The target is large ribosomal subunit protein eL38 from Theileria parva.

Target sequence: MPKELKELKDYLSVLKRPDARSVVVYKKKSKGGLLSTKFKVRCSRYLYTFSVPNQVKAAKVEATIPSHLEKKVITNKKN

Starting minibinder sequence: SSEEEKAGYVKEISEILDGIVAVVAEKAPEKAKQAKGRADLIVDVAEEKPVSKARTARRKAEELKKKAAESPEEVVKEMQDLIIEIAS

Structure prediction before any mutation:
């Protein structure tokens, strides 16, 4: 069951969980070149989603993904 | 004022973390991007949070700087813990 995370602290708390398995970094480009990023953290029971519309902040948030978690980056290349 | 006090802490945090990132880039270059991203996020969070969080971040950043040359990979891990602490 998907769950939306609203704040950075909630996202970081989920990353710290022992049952966190992987993170998908989903990047979506618009025609205006604006990049929005979603960090989808797979845990045992839930897929947690943290949305970061600011691409400068999203790059900093990407650095918080622990090295032991599998990371996949997906860029949406078409509408 | 607490705004002026916080600005002082944030400036000190930024300077300390720049030093840590430079040491990590030298000692564990594969961690340099991660260290930079985490350092930048610490500064951003400290700027957004009350002065008490910025004061804590300054103190913890000084502790991390002492360890950076000997334990660069551990310090990068602990930078993550610092983000979590001040963001709470």
């Amino acid at each position: 069951m998907p769950k939306e995370l609203k704040e950075l602290k909630d996202y970081l708390s989920v990353l710290k969980r022992p049952d966190a398995r992987s993170v998908v970094v989903y990047k979506k480009k618009s025609k205006g070149g604006l990049l929005s990023t979603k960090f989808k953290v797979r845990c045992s029971r839930y897929l947690y989603t943290f949305s970061v519309p600011n691409q400068v902040k999203a790059a900093k948030v990407e650095a918080t993904i622990p090295s032991h978690l599998e990371k996949k980056v997906i860029t949406n290349k078409k509408n | 004022s607490s705004e002026e006090e916080k600005a002082g802490y944030v400036k000190e945090i930024s300077e300390i973390l720049d030093g840590i990132v430079a040491v990590v880039a030298e000692k564990a270059p594969e961690k340099a991007k991660q260290a930079k991203g985490r350092a930048d996020l610490i500064v951003d969070v400290a700027e957004e949070k009350p002065v008490s969080k910025a004061r804590t971040a300054r103190r913890k950043a000084e502790e991390l700087k002492k360890k950076a040359a000997e334990s660069p990979e551990e310090v990068v891990k602990e930078m993550q813990d610092l983000i979590i602490e001040i963001a709470s």

All structures and binding outcomes here are computed predictions, not measurements.

## Mutant 1: G37Q/D44Y/I84V

The predicted effect of G37Q/D44Y/I84V is much weaker binding. In the starting binder, Gly37 grazes target Lys60 and Ala63, Asp44 forms a salt bridge with target Lys60, and Ile84 rests against target Leu12 and Lys16. The mutant cannot be placed reliably, and no single edit can be blamed. The starting design stays.

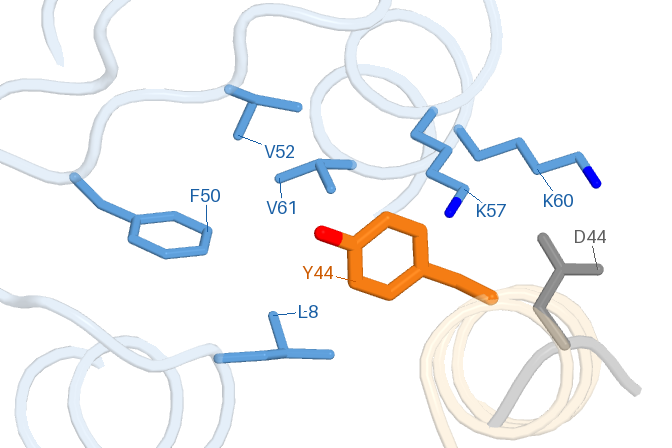
D44Y, with the old side chain gray, the new one orange and target residues, including Lys57, Lys60 and Val61, blue. The close-ups each come from a single predicted structure, whose polar contacts are dashed; some don't hold up in repeat predictions, and the text doesn't count them.

## Mutant 2: D44K/A87E

Predicted affinity after D44K/A87E is sharply reduced, and both edits are dropped. No reliable binding geometry emerges. Reversing the charge at binder position 44 may repel target Lys60, while replacing Ala87 puts a charge near the target's hydrophobic Leu12. Either could contribute.

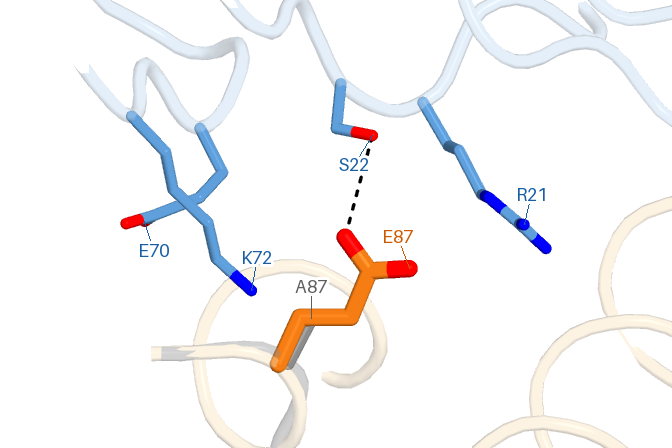
A87E, with the old binder superimposed on the new pose, and target Arg21, Ser22, Glu70 and Lys72.

## Mutant 3: Q80I/A87T

When Q80I/A87T is introduced, modelled binding improves. In binder helix 4, Gln80 hydrogen-bonds to the backbone of target Thr64. Ile80 loses that bond but lies against both Thr64 and Leu12, plausibly a better hydrophobic match. Thr87, like alanine, makes only slight contact, and binder Asp81 gains a salt bridge with target Lys16. Both edits are kept, their separate contributions unknown.

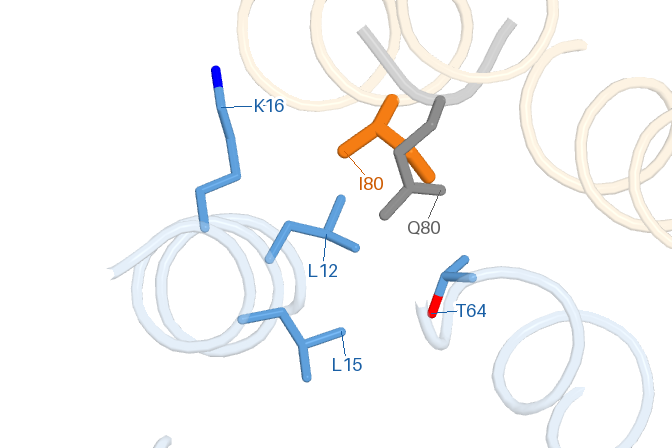
Q80I beside target Leu12, Leu15, Lys16 and Thr64.

## Mutant 4: Q34F

Predicted affinity for the Q34F mutant stays about the same. Gln34, in binder helix 2, hydrogen-bonds to target Ser67 and the Ile65 backbone, whereas phenylalanine simply leans on Ser67. The new packing may offset the lost bonds. The edit is not kept.

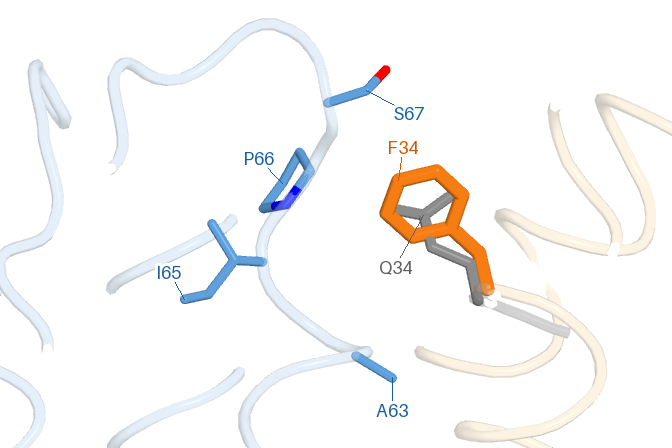
Q34F beside target Ala63, Ile65, Pro66 and Ser67.

## Mutant 5: G37A/R38N/E63R

With G37A/R38N/E63R, computed binding comes out stronger than for the best design so far. The added methyl of binder Ala37 settles against target Ala63 and Thr64. Binder Asn38 gives up arginine's hydrogen bond to the Ala63 backbone, and binder position 63 has no stable contact before or after. Binder Leu41 exchanges contact with target Lys60 for Thr64. A closer fit of helix 2 may explain the gain, though no edit is isolated. All three are carried forward.

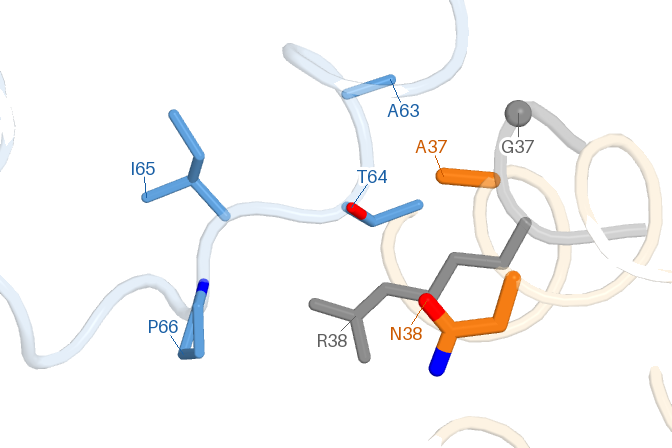
G37A/R38N beside target Ala63, Thr64, Ile65 and Pro66.

## Mutant 6: A37G/I80E/T87A

A37G/I80E/T87A leaves predicted affinity greatly diminished and is discarded. No dependable complex is obtained. Two edits restore starting residues, one removing the methyl that meets target Ala63 and Thr64. I80E replaces a hydrophobic contact on target Leu12 and Lys16 with a carboxylate, which may be costly to bury, but its share of the loss is unknown.

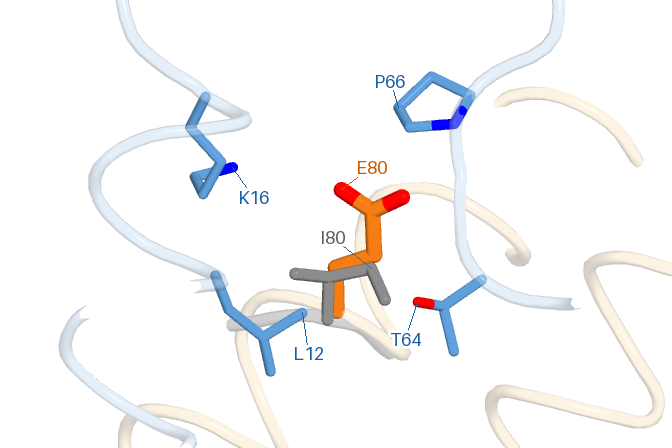
I80E with target Leu12, Lys16, Thr64 and Pro66.

## Mutant 7: K77P

The expected effect of K77P is stronger binding, and the edit is kept. Neither lysine nor proline at this helix 4 position holds a contact with the target, and binder Ile80 loses its contact with target Lys16. The contacts do not explain the gain.

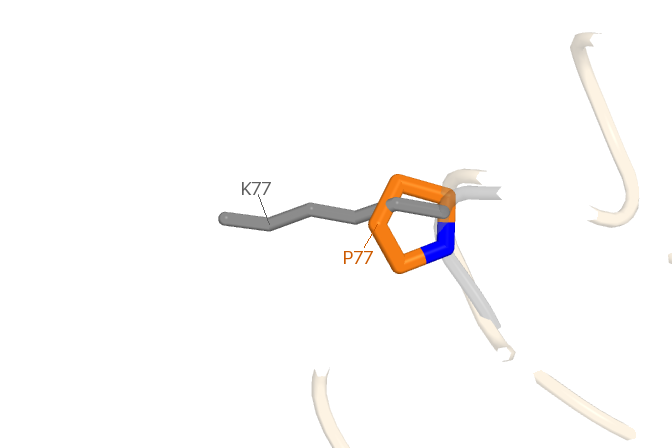
K77P, with no target residue near enough to draw.

## Mutant 8: D44Q/I80Y/S88Q

Modelled affinity after D44Q/I80Y/S88Q is improved. Binder Gln44 trades the salt bridge to target Lys60 for a hydrogen bond and lies along both Lys57 and Lys60. Tyr80 keeps isoleucine's packing against target Leu12, hydrogen-bonds to that residue's backbone and reaches Lys16, a role suited to a ring bearing a hydroxyl. At the binder's C terminus, Gln88 rests on target Lys9, which serine only brushes. Any of these may help, and all are retained.

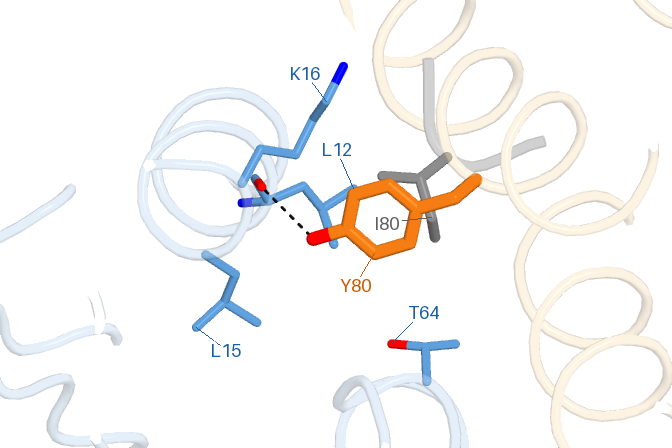
I80Y beside target Leu12, Leu15, Lys16 and Thr64.

## Mutant 9: R59K

When R59K is introduced into the best design so far, predicted binding holds steady. The edit preserves the positive charge at a helix 3 position where neither residue engages the target consistently. It is not adopted.

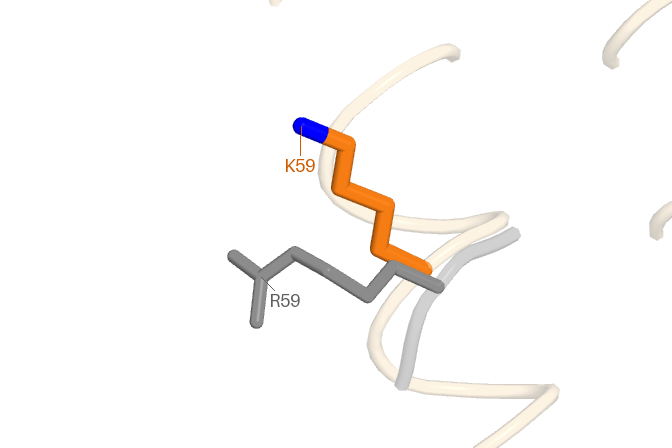
R59K, with no target residue in drawing range.

## Mutant 10: K11G

Predicted affinity for the K11G mutant is essentially unchanged. Position 11, in binder helix 1, makes no lasting target contact as lysine or glycine, which probably explains the tolerance. Lys11 stays.

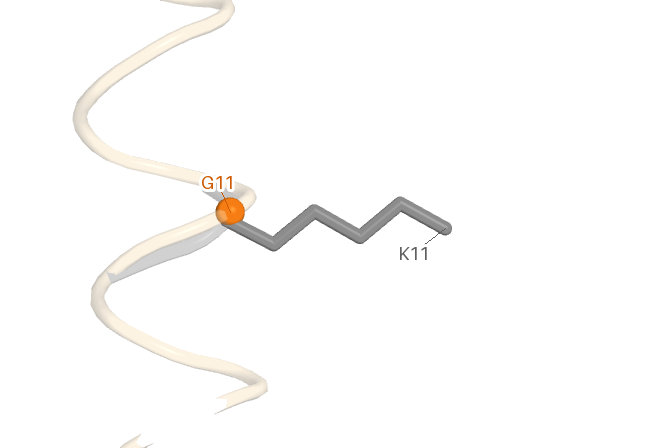
K11G, with no target residue close enough to show.

## Mutant 11: Y80M/T87S/Q88S

With Y80M/T87S/Q88S, computed binding comes out about equal to that of the best design so far. Binder Met80 still covers target Leu12 but lacks tyrosine's hydrogen bond and Lys16 contact. Ser87 keeps target Lys9 while losing Leu8, and Ser88 only skims Lys9. That these losses cost so little suggests that covering Leu12 is the main job of position 80. The edits are not kept.

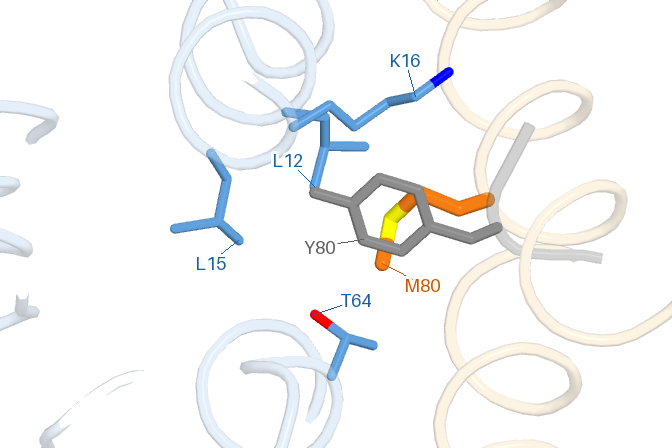
Y80M beside target Leu12, Leu15, Lys16 and Thr64.

## Mutant 12: Q44D

Q44D leaves predicted affinity diminished. Binder Asp44 forms salt bridges with target Lys57 and Lys60 in place of glutamine's hydrogen bond to Lys60, but binder Glu48 and Asp40 lose their packing against those lysines. With these acids already nearby, another charge may not repay the cost of shedding its water. This single reversion favors Gln44, which stays.

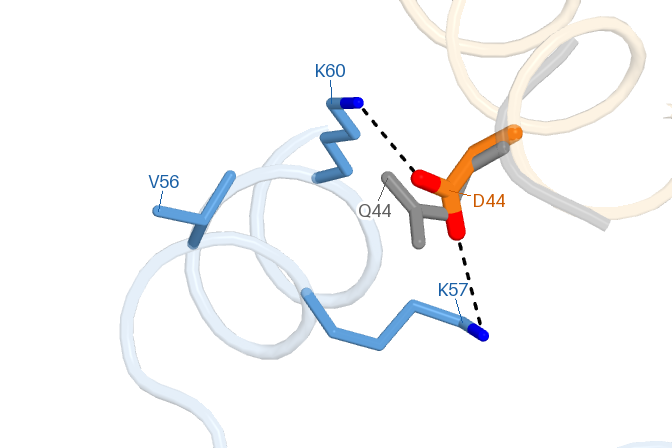
Q44D beside target Val56, Lys57 and Lys60.

## Mutant 13: Q34F/V45F/E48Y

The modelled effect of Q34F/V45F/E48Y is far weaker binding, and the edits are dropped. They remove binder Gln34's hydrogen bond to the target Thr64 backbone, enlarge Val45 beside target Leu8, and eliminate Glu48's salt bridge with target Lys57. The mutant's placement is too uncertain to assign new contacts. Because Q34F alone is neutral in an earlier background, crowding at 45 or the lost charge at 48 seems the likelier cause.

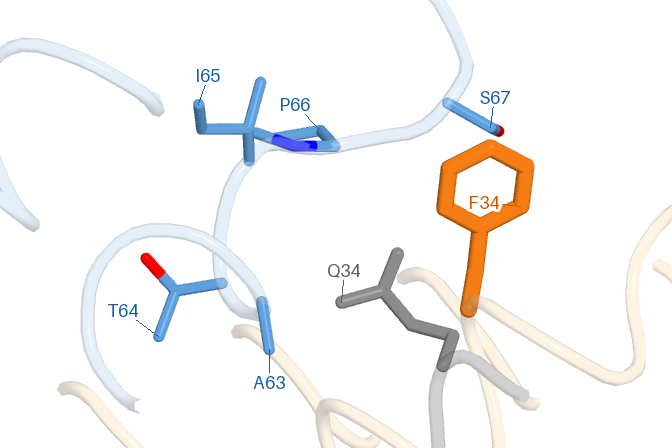
Q34F with target Ala63, Thr64, Ile65, Pro66 and Ser67.

## Mutant 14: T87W

Expected affinity after T87W is severely reduced. Binder Thr87 sits against target Leu8 and Lys9, and with tryptophan no trustworthy arrangement is found. The large, rigid indole probably does not fit there. The edit is discarded.

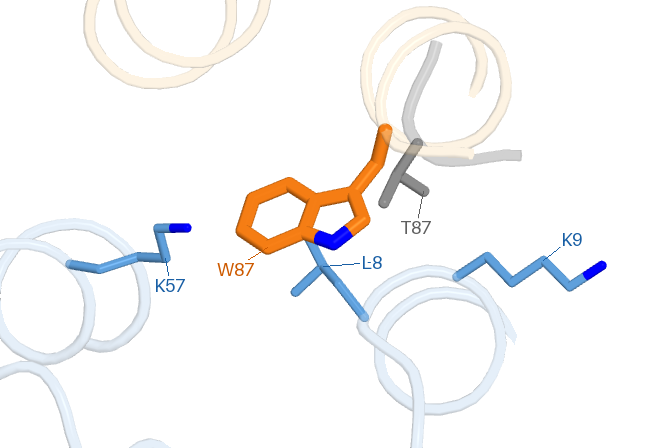
T87W with target Leu8, Lys9 and Lys57.

## Mutant 15: T87L

When T87L is introduced, predicted binding improves, and the edit is kept. Binder Leu87 meets the same target residues as threonine, Leu8 and Lys9. A moderately sized nonpolar side chain plausibly suits Leu8 and the hydrocarbon stem of Lys9 better, without tryptophan's bulk.

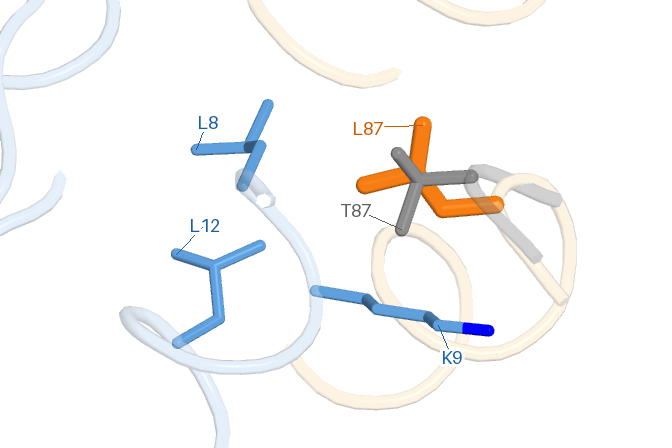
T87L beside target Leu8, Lys9 and Leu12.

## Final design and target preferences

The best design overall is mutant 15, which carries G37A/R38N/D44Q/E63R/K77P/Q80Y/A87L/S88Q relative to the start. Its predicted binding is far stronger, and its interface is modelled with confidence.

Final sequence: SSEEEKAGYVKEISEILDGIVAVVAEKAPEKAKQAKANADLIVQVAEEKPVSKARTARRKAERLKKKAAESPEEVVPEMYDLIIEILQ

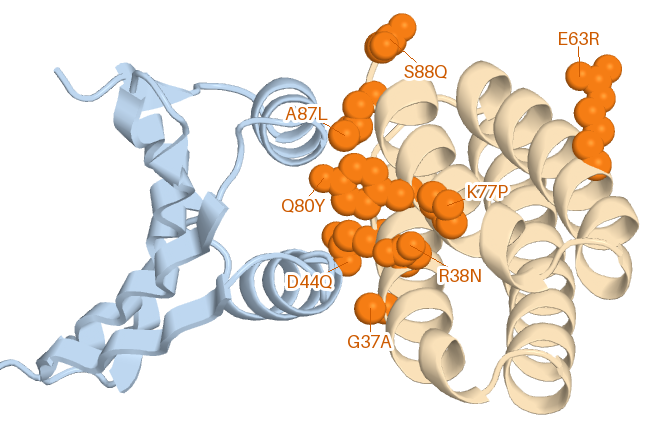
The final complex, with the target pale blue, the binder pale orange and side chains that differ from the start as orange spheres.

The predictions favor a binder that grips eL38 with helices 2 and 4, using nonpolar contacts bordered by polar ones. On helix 4, Tyr80, Ile83 and Ile84 cover target Leu12, while Asp81 pairs with target Lys16. Position 80 appears to need a largely hydrophobic side chain, and position 87 a medium-sized one such as leucine against target Leu8 and Lys9. Pro77 is also favored, for unclear reasons.

On helix 2, small Ala37 fits against target Ala63 and Thr64, Leu41 covers target Val61 and Thr64, and Gln34 hydrogen-bonds to the Thr64 backbone. Glu48 pairs with target Lys57, but neutral glutamine is preferred to aspartate at position 44, opposite target Lys60.

The predictions argue most directly against tryptophan at 87. Glutamate at 80 or 87, lysine or tyrosine at 44, glutamine at 37, valine at 84 and aromatics at 45 and 48 also warrant caution, although each fares poorly only in the company of other edits and is never tested alone.